Target, small ribosomal subunit protein uS9A: MSAVPSVQTFGKKKSATAVAHVKAGKGLIKVNGSPITLVEPEILRFKVYEPLLLVGLDKFSNIDIRVRVTGGGHVSQVYAIRQAIAKGLVAYHQKYVDEQSKNELKKAFTSYDRTLLIADSRRPEPKKFGGKGARSRFQKSYR

Starting design, a 63-residue minibinder: GEREEGLRTAEELIRIARRANISEEARRMALEMLELIREQLRRGIGVRRKLRLLRAALRRAEQ

Predicted structure:
């Protein structure tokens, strides 16, 4: 089986997780088996279009994108999908086009809305390592 | 004024999308985006940013 250029990326927002498979193709873009033009809710549909329009309609005519999204609500899923697609386009350009086109795309995404590429991060346990393990200082009052 | 200008811009972009050198899937998607934008314009919903982004994408494909 000849290798077809392909990459897999992930987008996340709250409890929503999206996986994008980007490969050489003819511009087919689906979300959970349905065309991207049917993403609900309609008022947020343009949000998933943003990475496609920023890369250029001529640039994605040679790729197919398939996204699976689970978890979260409609809003979170929309943002997870858009992040997965944006990361997938960057990864595809890095691996199969060239570094200059990847850097230009990354810059365009970041200038428009950096959440296209930056995952929403929680504050997990920020005190795992404070860099200062010893408790010799006592900023609060002494106990 | 502004609604009429937006509708005229959308019609121009529809003509560009029909003849752009892009895949049939990309063309269908662009036309569906533009139809949604026209409907939003008729309802008085602001679409200026959406039109600017779509115009830029289509003019790059038009060359």
């Amino acid at each position: 089986m000849s290798a077809v250029p392909s990459v897999q990326t992930f987008g996340k927002k709250k409890s929503a997780t999206a996986v994008a498979h980007v490969k050489a193709g003819k511009g087919l873009i689906k979300v959970n088996g349905s065309p991207i033009t049917l993403v609900e809710p309609e008022i947020l549909r343009f949000k998933v279009y943003e990475p496609l329009l920023l890369v250029g309609l001529d640039k994605f005519s040679n790729i197919d994108i398939r996204v699976r999204v689970t978890g979260g609500g409609h809003v979170s899923q929309v943002y997870a999908i858009r992040q997965a697609i944006a990361k997938g386009l960057v990864a595809y350009h890095q691996k199969y086009v060239d570094e200059q086109s990847k850097n230009e795309l990354k810059k365009a995404f970041t200038s428009y809305d950096r959440t296209l590429l930056i995952a929403d991060s929680r504050r997990p346990e920020p005190k795992k390592f404070g860099g200062k393990g010893a408790r010799s200082r006592f900023q609060k009052s002494y106990r | 004024g502004e609604r009429e200008e937006g509708l005229r811009t959308a019609e121009e972009l529809i003509r560009i999308a029909r003849r752009a050198n892009i895949s049939e899937e990309a063309r269908r998607m662009a036309l569906e985006m533009l139809e949604l934008i026209r409907e939003q314009l008729r309802r008085g919903i602001g679409v200026r940013r959406k039109l600017r982004l779509l115009r830029a994408a289509l003019r790059r494909a038009e060359q």

The site is mostly helical. It includes a largely nonpolar stretch of the target formed by F46, Y49, L52, L53, L54, L57 and F60, with loop residues K26, G27, L28 and T37 nearby and Y112 on another helix. The binder meets it with helices 2 and 3 and the loop before helix 2. All structures and outcomes here are computed predictions, with no experimental measurement behind them.

Each mutant is built on the current lead, initially the starting design, and compared with it. Edits always refer to binder residues.

## Mutant 1: R49D

Binder R49, in helix 3, only grazes target Y112. What does reversing its charge do?

Prediction: The mutant is level with the current lead by the score and is not kept. D49 has no stable contact with the target, and the arginine probably had little to lose.

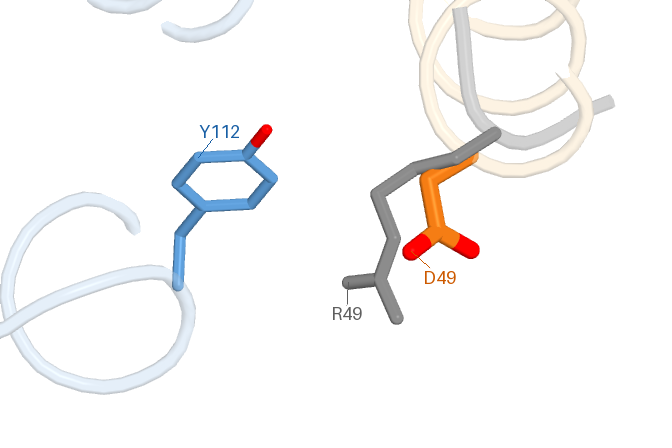
R49D near target Y112, with the old side chain gray, the new one orange and target residues blue. These views use one predicted model apiece and draw its polar contacts as dashes; some don't hold up in repeat predictions, and the text doesn't count them.

## Mutant 2: L53I

Binder L53, in helix 3, rests against target E50, L53, L54 and Y112. Can its isomer stand in for it?

Prediction: By the score, the mutant is inferior. I53 retains target L53 and Y112 but loses E50 and L54. Isoleucine branches closer to the backbone and probably fills this space less completely.

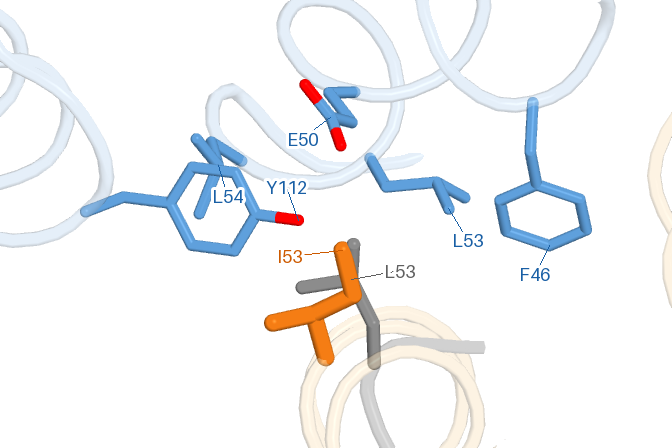
L53I with target F46, E50, L53, L54 and Y112.

## Mutant 3: L54Q

Binder L54, also in helix 3, lies against target L53. How does a polar amide fare here?

Prediction: The mutant is far inferior by the score, and no reliable binding pose emerges. Glutamine may be a poor neighbor for the target's leucine, or may disturb the binder's own packing.

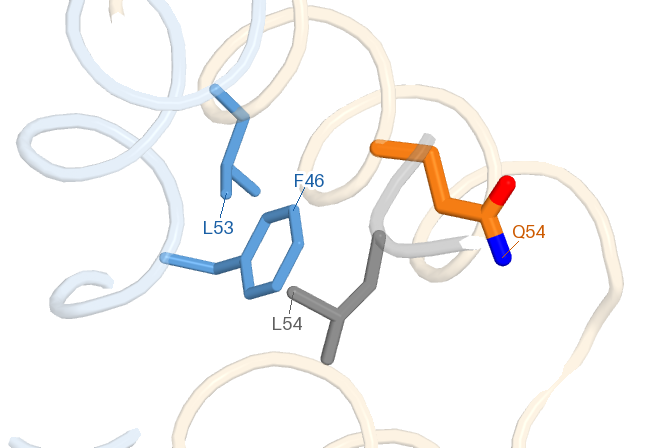
L54Q, overlaid on the lead's pose, with target F46 and L53.

## Mutant 4: E32Y

In helix 2, binder E32 touches target T37 and hydrogen-bonds to it. What follows from installing an aromatic ring?

Prediction: The result is far inferior by the score. Y32 still touches T37 and hydrogen-bonds to its backbone and to target R45. Elsewhere, binder S23 trades its bond to the target K26 backbone for one to S61, and binder M29 leaves target I29. The ring may shift the helix, though these contacts hardly explain so large a drop.

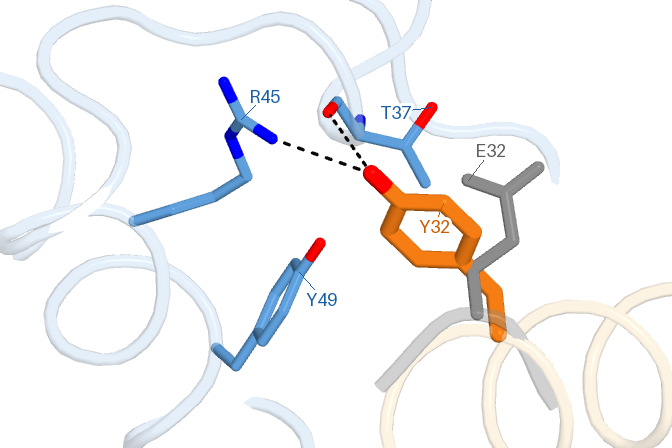
E32Y with target T37, R45 and Y49.

## Mutant 5: R60E

Binder R60, late in helix 3, hydrogen-bonds to the backbone of target V55. Does the sign of its charge matter?

Prediction: The two designs are comparable by the score, so R60 stays. E60 forms a salt bridge with target K59 but sits near the like charge of D58. Attraction and repulsion may roughly cancel.

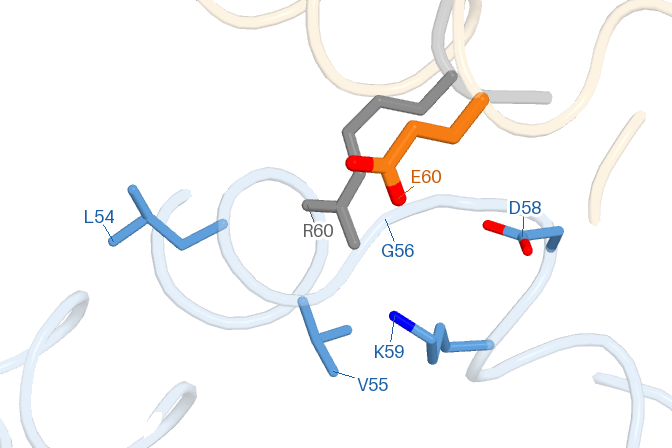
R60E with target L54, V55, G56, D58 and K59.

## Mutant 6: K50L

Binder K50, in helix 3, leans on target F46. What happens when leucine faces that ring?

Prediction: Far inferior by the score, this mutant cannot be placed on the target with confidence. Nonpolar character alone is evidently not enough, and leucine's shape may be at fault.

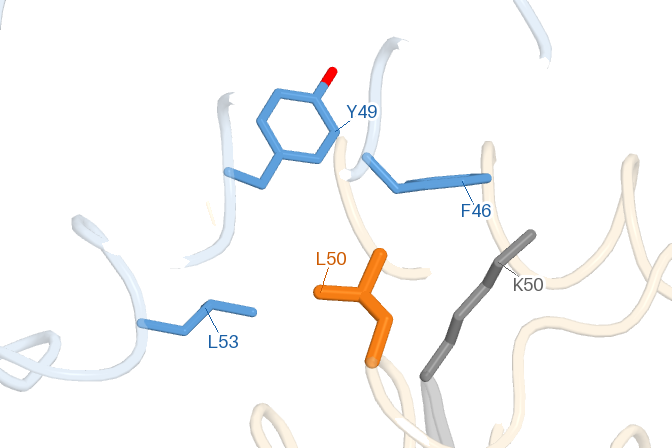
K50L with target F46, Y49 and L53.

## Mutant 7: E32N

Binder E32 makes both a packing contact and a hydrogen bond with target T37. How does a shorter, neutral residue compare?

Prediction: It ties with the current lead by the score and is not adopted. N32 stays against T37 and hydrogen-bonds to target Y49 instead. Binder M33 gains target F46, while binder I22, S23 and M29 each lose a contact. The negative charge appears dispensable.

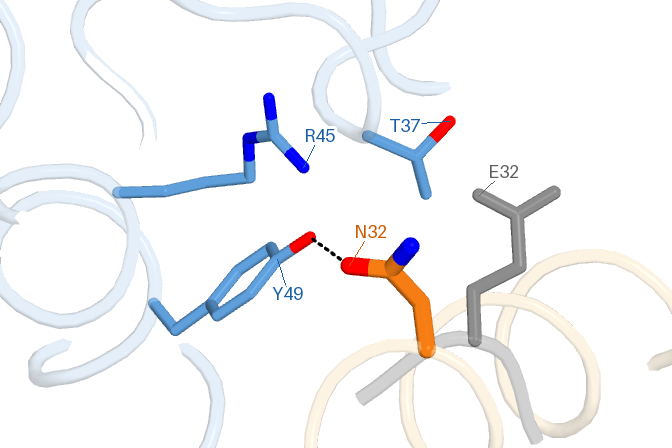
E32N with target T37, R45 and Y49.

## Mutant 8: E32S

What if binder E32, the hydrogen-bond partner of target T37, shrinks to serine?

Prediction: The mutant is about equal by the score, and E32 remains. S32 touches T37 without the hydrogen bond, which suggests that bond adds little. This position seems to tolerate small polar residues much better than a bulky ring.

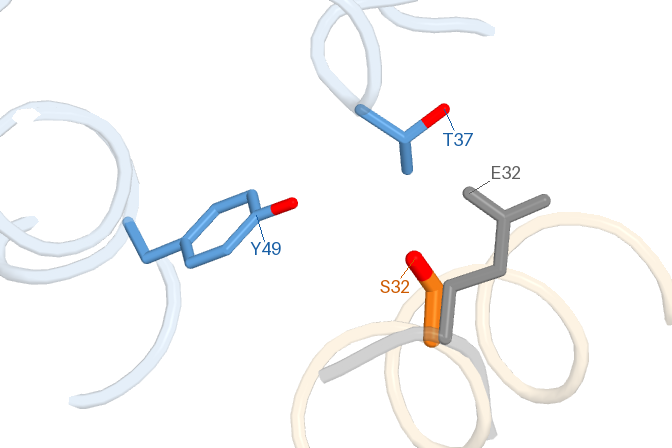
E32S with target T37 and Y49.

## Mutant 9: E25Y+L54W+L58D

Binder E25, in helix 2, touches target G27 and L28. In helix 3, binder L54 touches target L53 and binder L58 touches target L57. What do two rings and an acid do?

Prediction: The combination is far inferior by the score and yields no dependable pose. Crowding by the rings or a charge beside target L57 could be responsible, but no single edit can be blamed.

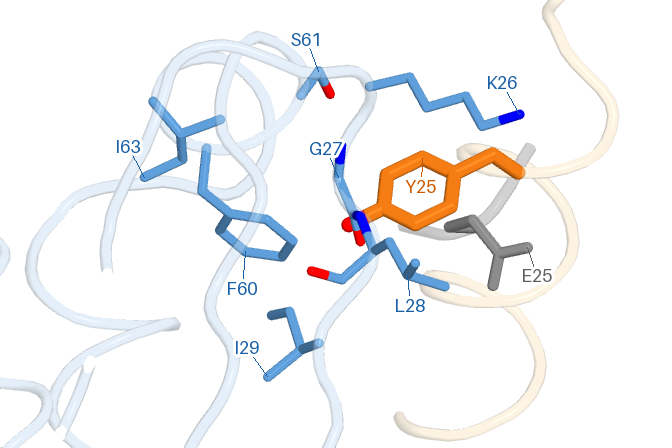
E25Y, overlaid on the lead's pose, with target K26, G27, L28, I29, F60, S61 and I63.

## Mutant 10: K50F

Binder K50 contacts only target F46. How does one phenylalanine fare against another?

Prediction: This mutant is inferior by the score. F50 reaches target F46, Y49, E50 and L53, and binder Q40, V47 and R49 also gain contacts. However, binder S23 loses its hydrogen bonds to target K26 and S61, and binder I22 leaves target D58. The large ring may tilt the binder, loosening the loop end of the interface.

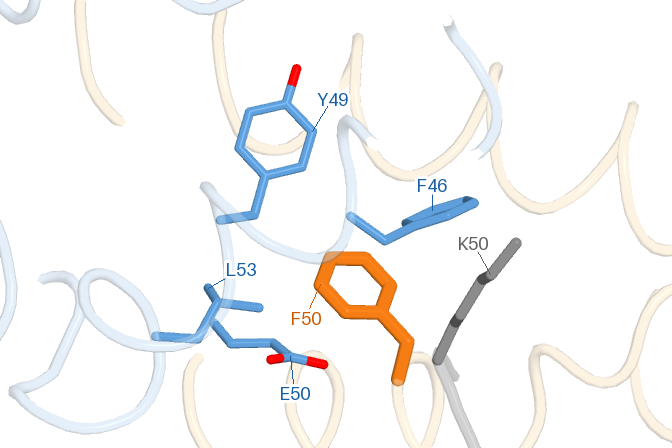
K50F with target F46, Y49, E50 and L53.

## Mutant 11: K50V

What does a short, branched side chain do in place of binder K50, beside target F46?

Prediction: The mutant is superior by the score and becomes the current lead. V50 keeps the F46 contact. Binder L36 gains target T37, binder I37 gains target Y49, and binder R52 bonds to the target Y112 backbone, although binder S23 and E25 let go of target S61 and G27. Valine may be compact enough to let the helices settle where leucine and phenylalanine do not.

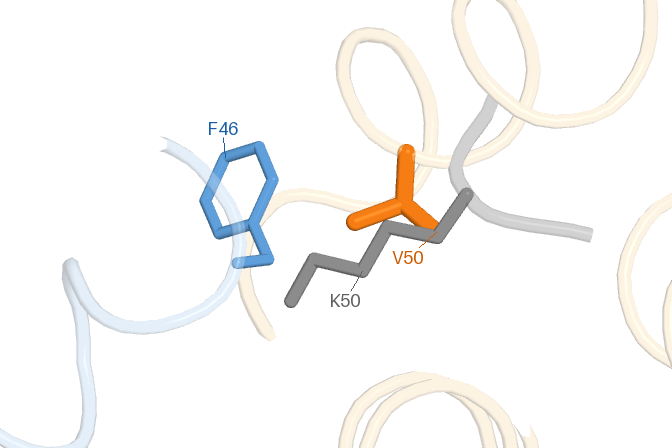
K50V with target F46.

## Mutant 12: L36Y

In the current lead, binder L36 in helix 2 touches target T37. What is the effect of tyrosine here?

Prediction: Superior by the score, this mutant takes over as the current lead, carrying K50V with it. Y36 lies against target R45, F46 and Y49 and hydrogen-bonds to the backbone of E42, R45 and F46. Binder M29 and M33 gain contacts, while binder E25 and I37 each lose one. Tyrosine probably suits this spot because its ring meets aromatic neighbors while its hydroxyl reaches available backbone groups.

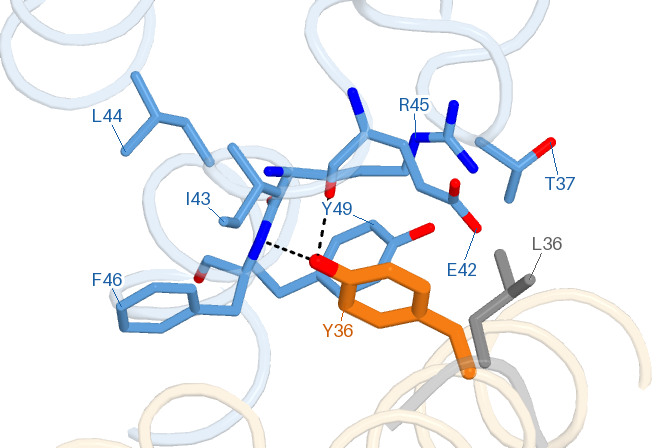
L36Y with target T37, E42, I43, L44, R45, F46 and Y49.

## Mutant 13: V50E

With Y36 present, binder V50 has no persistent target contact. How does glutamate compare?

Prediction: The mutant is inferior by the score. E50 of the binder reaches target F46, and contacts shuffle around binder I22, S23, A26 and M29. A carboxylate beside an aromatic face may give up water without finding a charged partner.

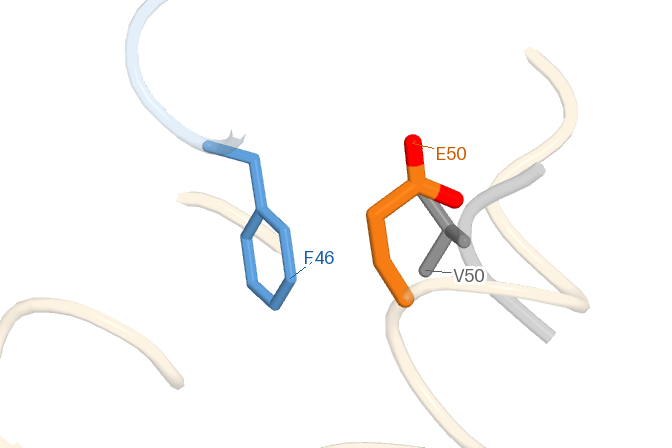
V50E with target F46.

## Mutant 14: I37A

Binder I37, in helix 2, just brushes target L53. What does trimming it to alanine do?

Prediction: By the score, the mutant matches the current lead, which stays in place. A37 makes no lasting target contact, so the isoleucine probably contributes little to this interface.

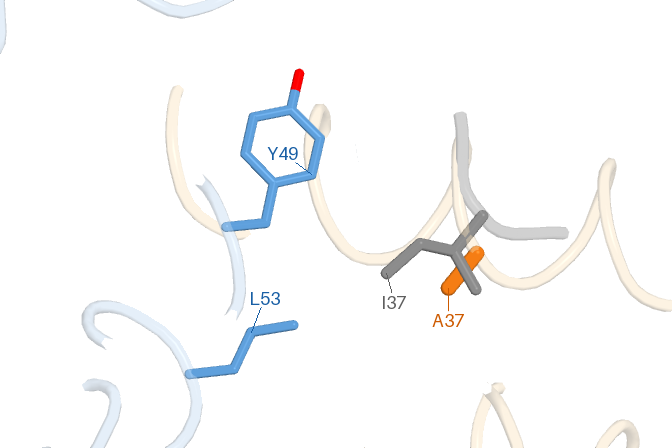
I37A with target Y49 and L53.

## Mutant 15: S23G+E25N+R60E

Binder loop residue S23 touches target K26 and bonds to its backbone, and binder E25 touches target L28. Binder R60 bonds to the backbone of target L54 and V55, near the like charge of K59. What is the net effect of changing all three?

Prediction: The mutant is on a par with the current lead by the score and is set aside. G23 loses steady contact, N25 only skims target K26 and L28, and binder M29 leaves target I29. E60 forms a salt bridge with target K59, which may offset those losses.

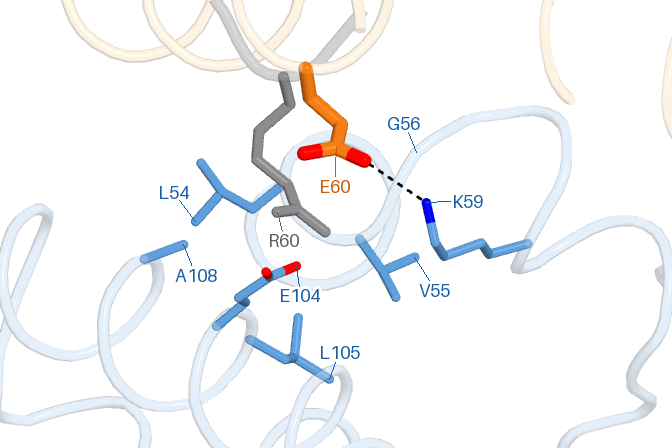
R60E with target L54, V55, G56, K59, E104, L105 and A108.

## Mutant 16: E25L+L53D+R60K

Binder E25 touches target L28, binder L53 sits among target E50, L53, L54 and Y112, and binder R60 bonds to the target backbone at L54 and V55. How does this trio of edits fare?

Prediction: It is far inferior by the score, with no trustworthy pose. L53D is a plausible cause, since it puts an acid among nonpolar groups and near target E50, but this mutant does not isolate it.

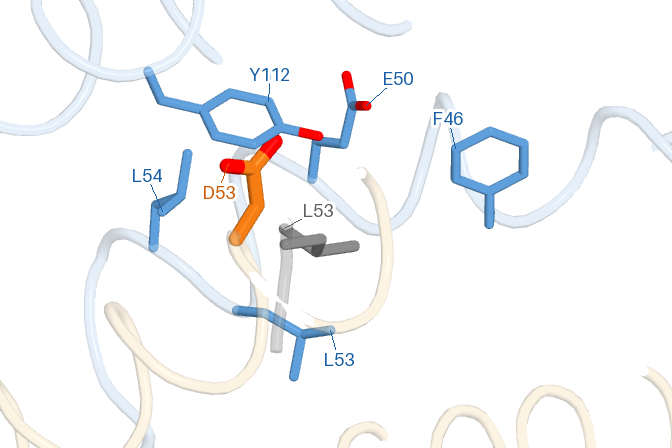
L53D, overlaid on the lead's pose, with target F46, E50, L53, L54 and Y112.

## Mutant 17: N21R+E25N+L54I

Binder N21, in the loop, and binder L54 have no regular target contact in the current lead, while binder E25 touches target L28. What do these edits do together?

Prediction: The mutant is superior by the score and becomes the current lead. N25 hydrogen-bonds to the target K26 backbone, R21 and I54 make no steady target contact, and binder M29 loses target I29. The new bond may help, but E25N was also part of a mutant that only tied, so the credit cannot be assigned.

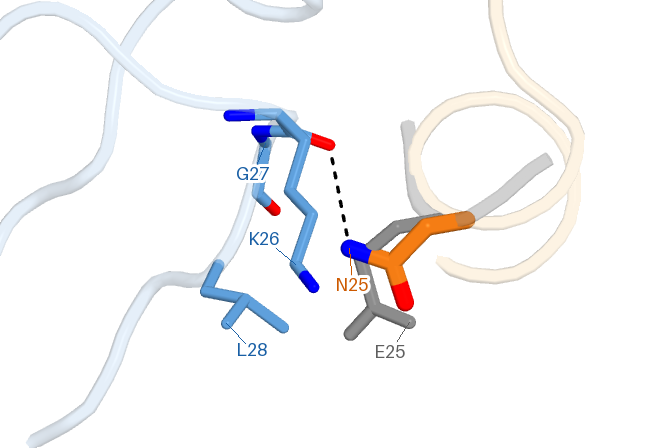
E25N with target K26, G27 and L28.

## What the target wants

The best design overall is mutant 17, which carries N21R+E25N+L36Y+K50V+L54I. It is far superior to the start by the score, and its interface is predicted with confidence.

Final design: GEREEGLRTAEELIRIARRARISENARRMALEMLEYIREQLRRGIGVRRVLRLIRAALRRAEQ

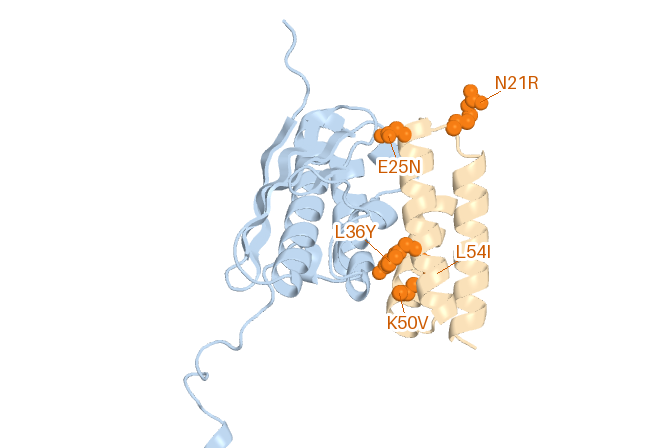
The final complex, with the target pale blue, the binder pale orange and side chains that differ from the start as orange spheres.

The predictions favor a binder that covers the target's nonpolar stretch with well-fitted side chains. Tyrosine at binder position 36 combines packing against target F46 and Y49 with backbone hydrogen bonds. Leucine at binder 53 spans target E50, L53, L54 and Y112, and even isoleucine falls short there. Binder 50, which meets target F46 in the final design, does best with compact valine. Binder M29 and M33, never edited, cover target I36, Y49, L52 and F60.

Around this core, binder S23, N25, R52 and R60 hydrogen-bond to the target backbone, and binder R43 pairs with target E42. The predictions leave some freedom on the binder: position 32 accepts glutamate, asparagine or serine, 37 accepts alanine, and 49 and 60 tolerate charge reversal.

They argue against tyrosine at binder 32, against leucine, phenylalanine or glutamate at 50, and against glutamine at 54, where the leads all carry leucine or isoleucine. Acids at 53 and 58 and tryptophan at 54 are suspect, though seen only in combinations. Extra contacts alone do not raise predicted binding, which seems to depend on a side chain fitting its place without unsettling the rest of the interface.